Researcher: The target is a PIN domain-containing protein from Paenibacillaceae.

Target sequence: MTRNHSGYLFDSNIVIAILDNDHAAVKLVRQAQEEQRRIFFSTITECEVLSGVKHNQFLIAERLFSPRHMIHVDSAVSRKAASMQSEQRSKGRKIKTPDALIIATASTANLVLVSRDSDMNFVTNEYGMTLLKI

Starting minibinder: MKEKKKLKFKNPDGEKFTIPVNPESELEDARLFITIGFRKQKSKEEFLKQTKKADKKVEKELKKLREEQ

Backbone model:
């Protein structure tokens, strides 16, 4: 049976919040499980999280980033990120490359982008994406 | 309809969580929620022990439910 809801793409701040027992982040995970939503991570997020976690969290993060839940940055994602950066720069918005790659990953895979970053609000109005802020 | 079983797990501090399992469940999705469920384990050895045990419980239940289909 196919799932009734789009999957989630979690950014690094959401993963860190889960590992730190943040109430809203843990609640979101329980809700995703109840709604049968898949959870995915960009390999960009993998890099950011694994480089930043404390020693005692590394094994947990490694298990979390199993291949089934990882989305790689390929040329299609990279080209889409570049297009978005170029378009937004012409409008006066500078998007950091890691963020552009994560946004493009969510757009290409038709995933709900889950983030705490207030700088991402433009994705809904300009690219028709779904952003879930917690 | 999607009949399911809820497997229950407990952390050393008494915190509990559940993993729903139905014939359409996938082990790798359950493994993600198991990982998060045991995030508070005090040692690497206990984390590995508990998550591997939970993985096997889910896998066994999935096989059982799918054979009943």
């Amino acid at each position: 049976m196919t799932r009734n809801h789009s999957g989630y793409l979690f950014d690094s701040n959401i993963v860190i919040a889960i590992l730190d027992n943040d109430h809203a982040a843990v609640k979101l995970v329980r809700q995703a499980q109840e709604e049968q939503r898949r959870i995915f991570f960009s390999t960009i997020t993998e890099c950011e999280v694994l480089s930043g976690v404390k020693h005692n969290q590394f094994l947990i993060a490694e298990r979390l980033f199993s291949p089934r839940h990882m989305i790689h940055v390929d040329s299609a994602v990279s080209r889409k990120a570049a297009s978005m950066q170029s378009e937004q720069r012409s409008k006066g918005r500078k998007i950091k490359t890691p963020d552009a790659l994560i946004i493009a990953t969510a757009s290409t895979a038709n995933l709900v982008l889950v983030s705490r970053d207030s700088d991402m609000n433009f994705v809904t109005n300009e690219y028709g994406m779904t952003l879930l802020k917690i | 309809m999607k009949e399911k079983k809820k497997l229950k797990f407990k952390n050393p501090d008494g915190e509990k969580f559940t993993i729903p399992v139905n014939p359409e469940s996938e082990l790798e999705d359950a493994r993600l929620f198991i990982t998060i469920g045991f995030r508070k384990q005090k040692s690497k050895e206990e984390f590995l022990k508990q998550t591997k045990k939970a993985d096997k419980k889910v896998e066994k239940e999935l096989k059982k439910l799918r054979e009943e289909q």

Modeller: Every structure and binding verdict here is computed, not measured.

Researcher: The first design edits the binder with P20F+F33S+K40S. P20 touches target Q33, F33 sits against target V29, Q33 and I39, and K40 meets target N21. Is this a predicted binding upgrade over the start?

Modeller: No, a large downgrade, so the start remains the current lead. No reliable bound arrangement emerges. Losing F33's ring may matter, but the edits can't be separated.

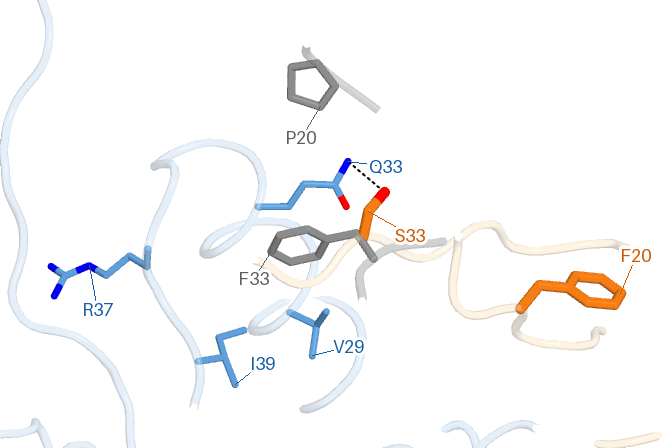
Binder edits F33S and P20F near target V29, Q33 and I39, with old side chains gray, new ones orange and target residues blue. Throughout, dashed lines are the polar contacts of just the one model drawn; the text goes by what most predictions agree on, which may be fewer bonds.

Researcher: In E24H+L32R+T51V, E24 has no steady partner, L32 rests on target I39, F41 and H69, and T51 on target R63. Is the modelled binder stronger or weaker?

Modeller: Weaker. R32 hydrogen-bonds to the backbone of target I39 and L64, while V51 keeps the old contact. Those bonds probably don't repay placing a charge in a hydrophobic patch.

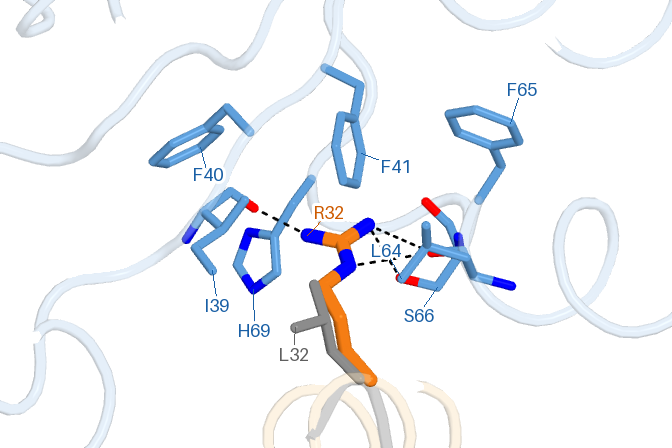
Binder edit L32R beside target I39, F41, L64 and H69.

Researcher: D29A+F33Y+R39F changes F33's ring, D29's salt bridge to target R38, and R39, which touches target I18 and V26 and hydrogen-bonds to N21. Does it weaken predicted binding?

Modeller: Yes, greatly. The binder can't be placed with confidence, so contacts offer no explanation. Removing two charged partners of the target is one plausible cause.

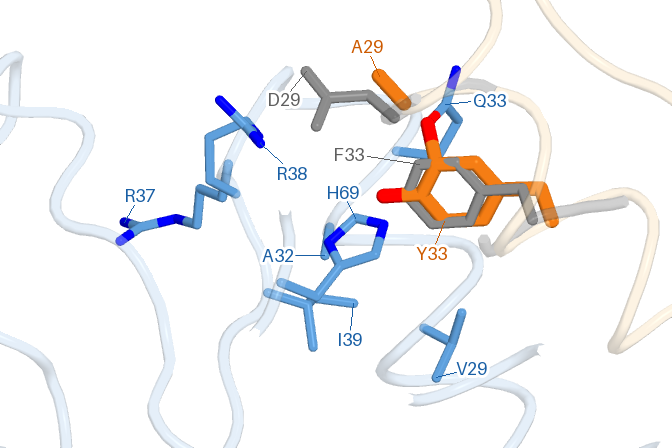
Binder edits F33Y and D29A near target V29, Q33, R38 and I39.

Researcher: In P20V+S25T+K44D, strand residue P20 touches target Q33, loop residue S25 has no steady partner, and K44 hydrogen-bonds to target H55 and touches L59. Could this cost some predicted grip?

Modeller: No, the modelled grip tightens, and this becomes the current lead. V20's backbone hydrogen-bonds to target Q33 and Q36, T25 also bonds to Q36, and D44 keeps only the L59 contact. Valine has the backbone NH that proline lacks, which may help, though no edit is isolated.

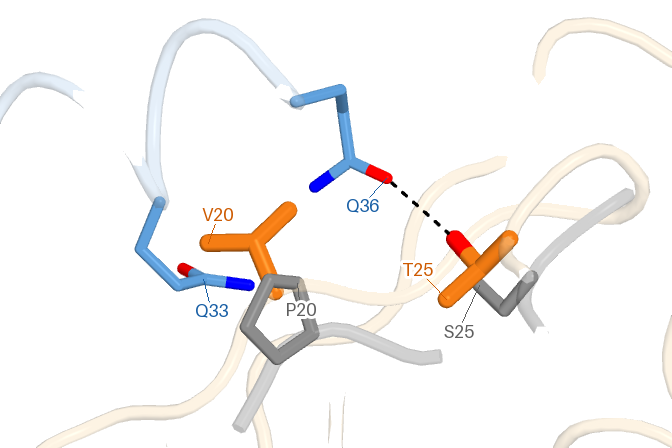
Binder edits P20V and S25T beside target Q33 and Q36.

Researcher: E28Q+F33Q+T35W alters the first helix. E28 meets target R68 and H69, F33 now also reaches target A32, and T35 lies against target I60, R63 and L64. Is it a predicted upgrade?

Modeller: No, a large downgrade. W35 reaches target I18 and L19, and Q33 on the binder bonds to target V29 and R30 but leaves A32 and I39. The bonds to target Q36 also go. The added contacts apparently can't replace the original fit.

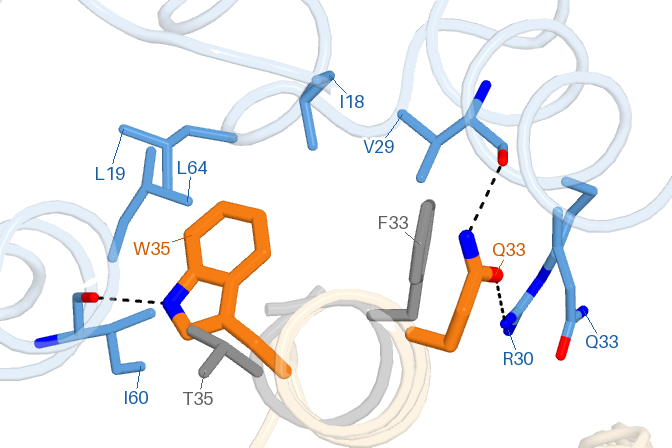
Binder edits F33Q and T35W among target I18, L19, V29, R30 and I60.

Researcher: F33N+D44I+T51A replaces the same ring, plus D44 on target L59 and T51 on target R63. Is predicted binding stronger or weaker?

Modeller: Far weaker. N33 retains only target Q33, and A51 hardly reaches R63, although I44 adds target I60. A short polar residue probably covers the target's hydrophobic V29 and I39 poorly.

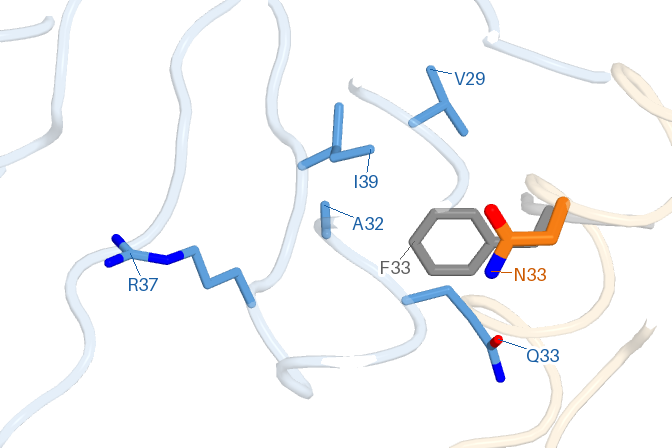
Binder edit F33N near target V29, A32, Q33 and I39.

Researcher: With E26R+E28P+I34L, E26 lacks a steady partner, E28 meets target R68 and H69, and I34 grazes target R63. Would you expect a weaker binder?

Modeller: Not weaker, just equivalent in the prediction, so the edits aren't kept. P28 preserves both contacts, L34 still grazes R63, and R26 lies against the like-charged target R38. Position 28 bonds through its backbone, which may be why glutamate is dispensable.

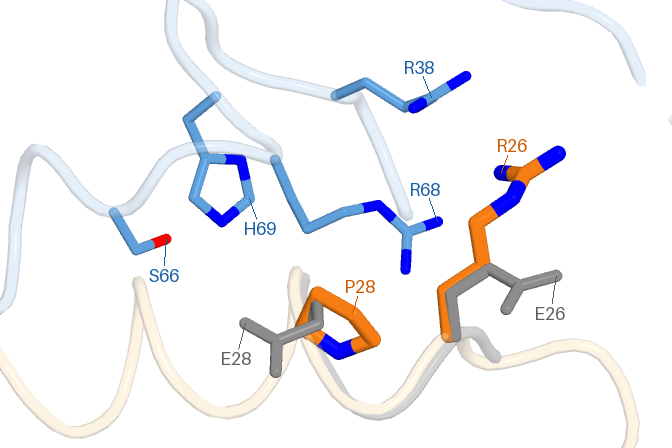
Binder edits E28P and E26R near target R38, R68 and H69.

Researcher: In I19V+E26R+D55Q, I19 touches target Q33, E26 is unengaged, and D55 forms a salt bridge with target R63. Could the grip suffer?

Modeller: No, the predicted grip stays as before. V19 and Q55 scarcely reach their partners, and R26 again meets target R38. Binder E28 gains a salt bridge to R38, perhaps offsetting the lost one and the lost bonds to target Q36.

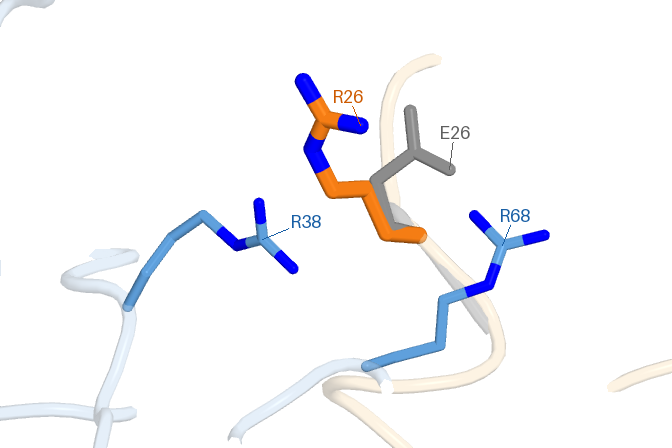
Binder edit E26R beside target R38 and R68.

Researcher: F17E+E26K+G37Y changes a strand, a loop and the first helix, at positions with no steady target contact. Is it an upgrade in predicted binding?

Modeller: Yes, an upgrade, and it becomes the current lead. E17 forms a salt bridge with target R30, and Y37 lies against that arginine. K26 stays free, while binder N22 gains a bond to target Q36. Offering R30 an acid and an aromatic ring plausibly helps, though their shares are unknown.

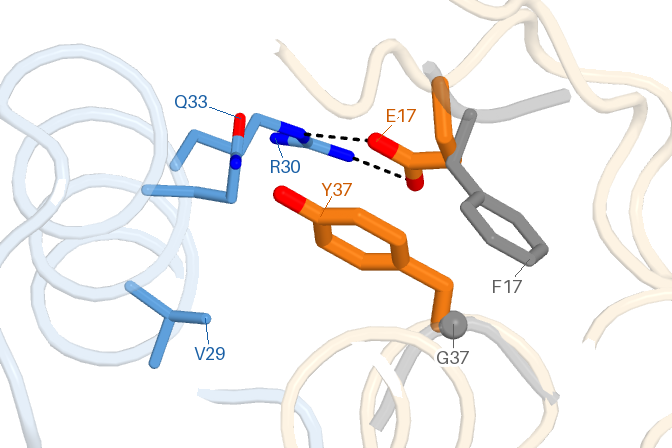
Binder edits G37Y and F17E near target V29, R30 and Q33.

Researcher: In R31S+F33Y+L48V, R31's backbone bonds to target R63, F33 covers target V29, A32, Q33 and I39, and L48 touches target L59. Stronger or weaker than the current lead?

Modeller: Neither, it is predicted about on par. S31 keeps the backbone bond, V48 nearly loses L59, and Y37 leaves target R30. Y33 keeps the ring's contacts and adds bonds to the target backbone. Tyrosine therefore seems acceptable, which points toward D29A or R39F in the earlier design containing it.

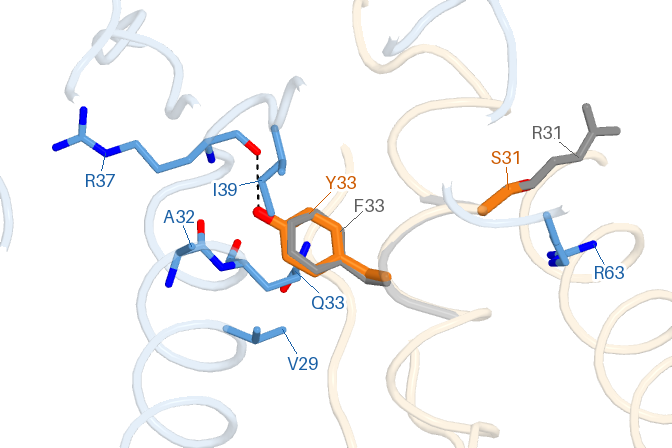
Binder edits F33Y and R31S near target A32, Q33, R37 and R63.

Researcher: N22R+F33Q+D55Q alters N22's bond to target Q36, the ring over target V29 and I39, and D55's bridge to target R63. Does this make a weaker binder?

Modeller: Yes, it is predicted weaker. R22 still bonds to Q36, but binder Q33 loses target A32 and I39, and Q55 loses the bridge. D55Q appears in an earlier neutral design, so the missing ring is the likelier cause.

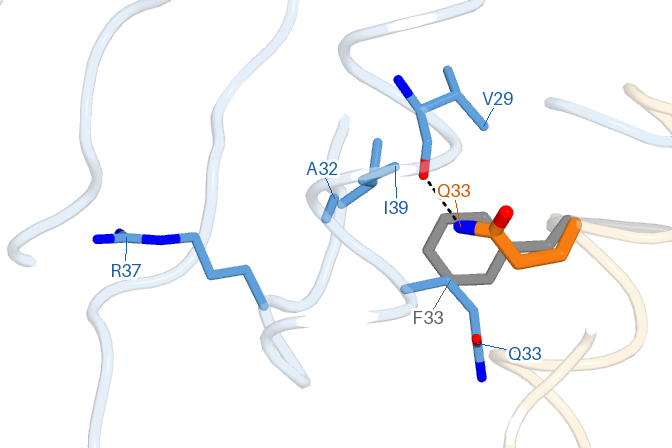
Binder edit F33Q beside target V29, A32, Q33 and I39.

Researcher: In R39Q+F47I+L48F, R39 bonds to target I18 and N21 and touches I60, F47 spans target L59, I60 and R63, and L48 meets target L59. Could this cost grip?

Modeller: Yes, the predicted grip loosens sharply. Q39 keeps the hydrogen bonds, but I47 holds only I60, F48 shifts to R63, and binder T35 loses I60. Disturbed packing around the target's L59 and I60 may be responsible.

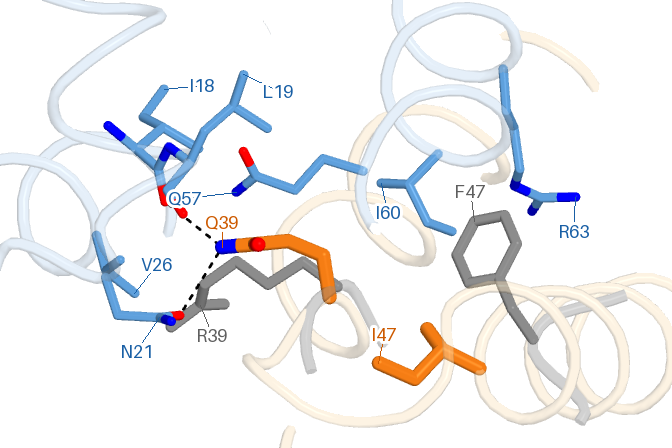
Binder edits R39Q and F47I among target I18, N21, I60 and R63.

Researcher: F33A+R39P+K40G replaces the ring on target V29 and I39, and both loop residues touching target N21. Is it a predicted upgrade?

Modeller: No, a large downgrade. A33 reaches only target Q33, P39 just brushes target N21 and I60, and G40 has no lasting contact. These smaller residues probably leave both patches poorly covered.

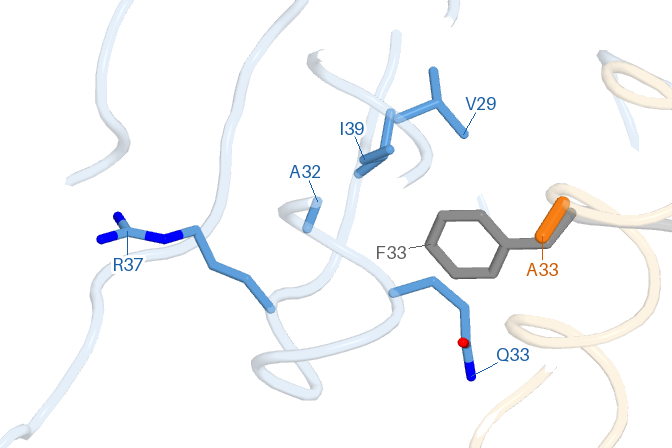
Binder edit F33A near target V29, A32, Q33 and I39.

Researcher: In D29E+F47I+D55N, the aspartates bridge to target R38 and R63 respectively, and F47 spans target L59, I60 and R63. Is modelled binding stronger or weaker?

Modeller: Weaker. E29 bridges to both target R3 and R38, but I47 loses R63 and N55 hardly reaches it. Binder R31 and T35 lose their bonds to it too, although T51 gains one. Thinner support around that arginine is a likely cause.

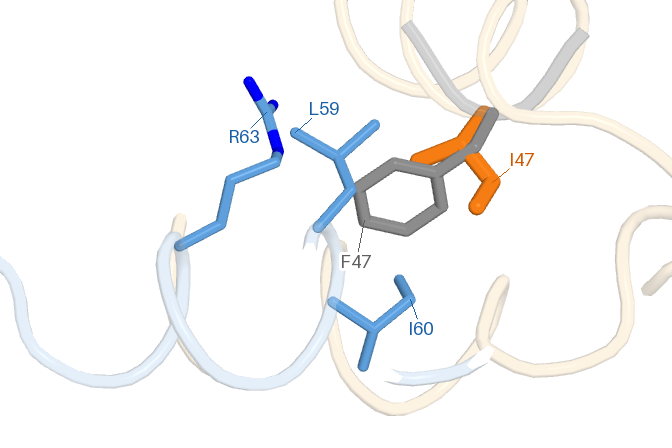
Binder edit F47I beside target L59, I60 and R63.

Researcher: I19S+L32V+F33T changes I19 on target Q33, L32 on target I39, F41, L64 and H69, and the ring over target V29 and I39. Does predicted binding weaken?

Modeller: Yes, by a wide margin, and no dependable complex emerges. I can only infer that shrinking neighbouring hydrophobic residues removes too much of the interface's core.

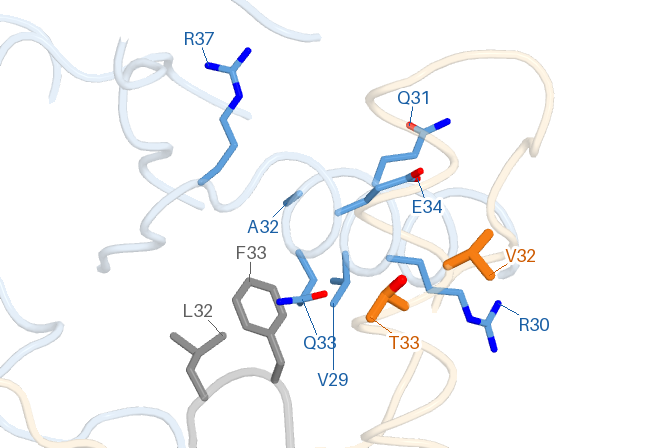
Binder edits F33T and L32V, laid onto the earlier design's pose, near target V29, A32 and Q33.

Researcher: In V21M+F47W+L48M, V21 grazes target Q36, F47 spans target L59, I60 and R63, and L48 touches target L59. Could the binder lose some grip?

Modeller: Yes, the computed grip loosens. W47 keeps the same partners and M21 still grazes Q36, while M48 loses L59. L48V nearly loses that contact in a neutral design, so contacts don't settle this; tryptophan may simply fit less well.

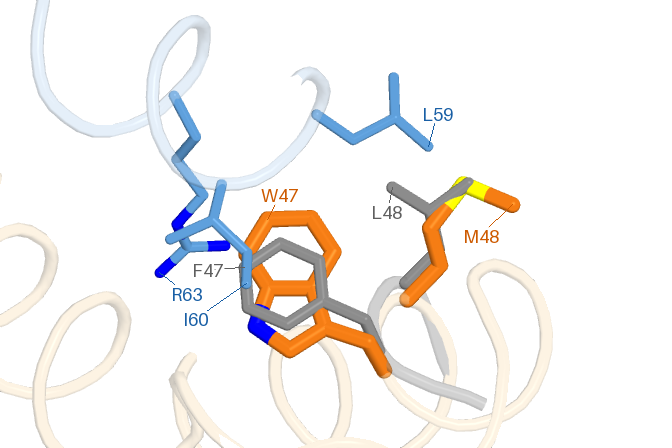
Binder edits F47W and L48M beside target L59, I60 and R63.

Researcher: With K2Q+E28Y+D55W, K2 brushes target T2, E28 bonds to target S66 and H69 and touches R68, and D55 bridges to target R63. Is this a predicted upgrade?

Modeller: No, a sideways move. Q2 stays marginal, Y28 keeps R68 and the backbone bond to H69, and W55 leaves the target. The D55 salt bridge again looks dispensable.

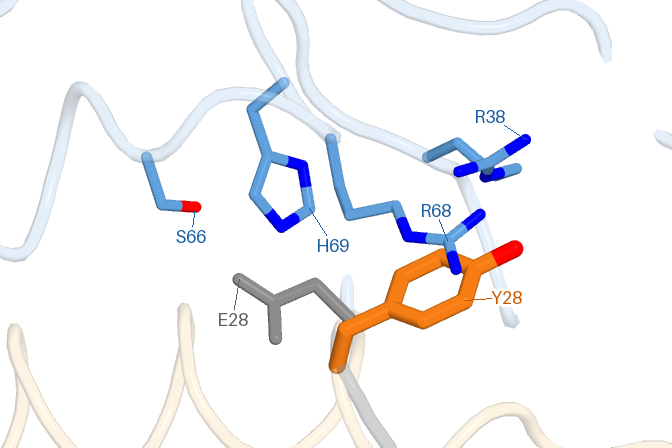
Binder edit E28Y near target S66, R68 and H69.

Researcher: In N22F+T25N+E28K, N22 and T25 both hydrogen-bond to target Q36, and E28 meets target S66, R68 and H69. Stronger or weaker?

Modeller: Predicted far weaker. F22 rests against Q36, N25 scarcely reaches it, and K28 keeps R68 and the backbone bond to H69. Bonds to Q36 also vanish in neutral designs, so I suspect lysine's positive charge beside R68, though it isn't isolated.

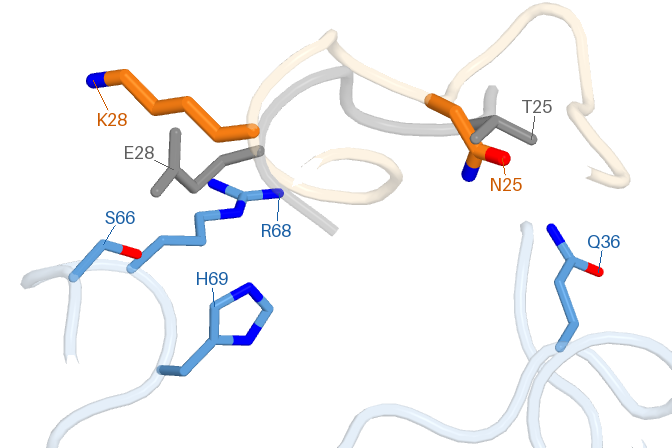
Binder edits E28K and T25N near target Q36, S66, R68 and H69.

Researcher: In K2H+V20I+N22Y, K2 brushes target T2, V20's backbone bonds to target Q33 and Q36, and N22 bonds to that same Q36. Is the resulting binder weaker?

Modeller: Not weaker, just equivalent as modelled. H2 is free, I20 keeps the Q33 bond and touches target E34, and Y22 leans on Q36. New packing may balance the lost hydrogen bonds.

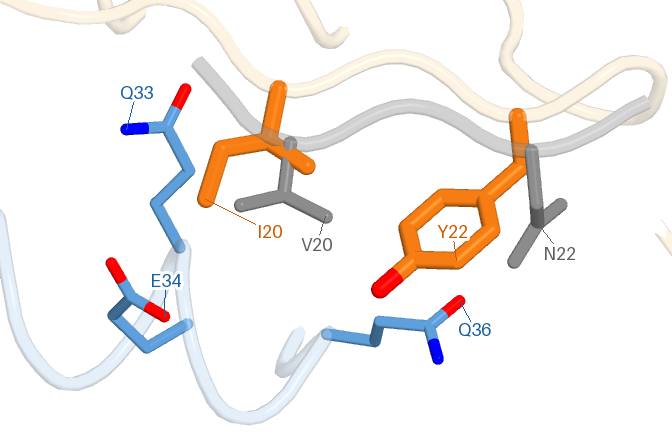
Binder edits V20I and N22Y beside target Q33, E34 and Q36.

Researcher: Which design comes out best overall?

Modeller: The current lead, which carries P20V+S25T+K44D and F17E+E26K+G37Y and is predicted to bind better than the start, with a confidently modelled interface.

Final sequence: MKEKKKLKFKNPDGEKETIVVNPETKLEDARLFITIYFRKQKSDEEFLKQTKKADKKVEKELKKLREEQ

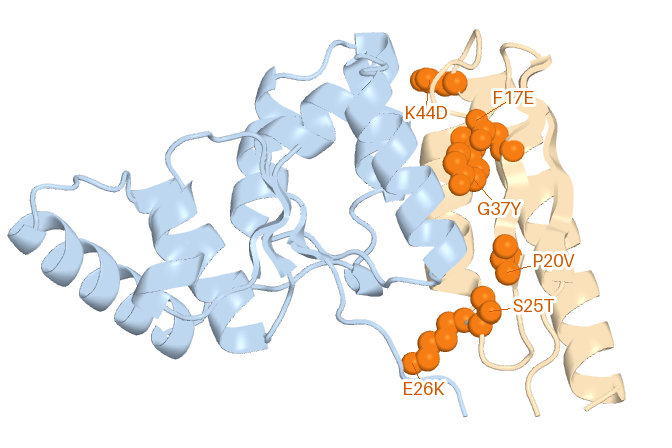
The whole final complex, with the target pale blue, the binder pale orange and side chains that differ from the start as orange spheres.

Researcher: What does this target want from a binder?

Modeller: The predictions favor a hydrophobic core on the binder's first helix: leucine at 32 against target I39, F41 and L64, and phenylalanine or tyrosine at 33 over target V29, A32 and I39. Binder T35 and I36 extend that surface. They also favor keeping F47 across target L59, I60 and R63, and R39 beside target I18 and N21, although all this evidence comes from combined edits.

Around the core, they favor an acid at 17 and an aromatic at 37 facing target R30, plus valine or isoleucine at 20, with its backbone bonding to target Q33. Polar residues at 22 and 25 suit target Q36, but their bonds seem replaceable, as does D55's salt bridge.

The changes to avoid, going by the predictions, are a nonaromatic residue at 33, a charged or smaller one at 32, isoleucine or tryptophan at 47, replacing R39, and probably a positive charge at 28.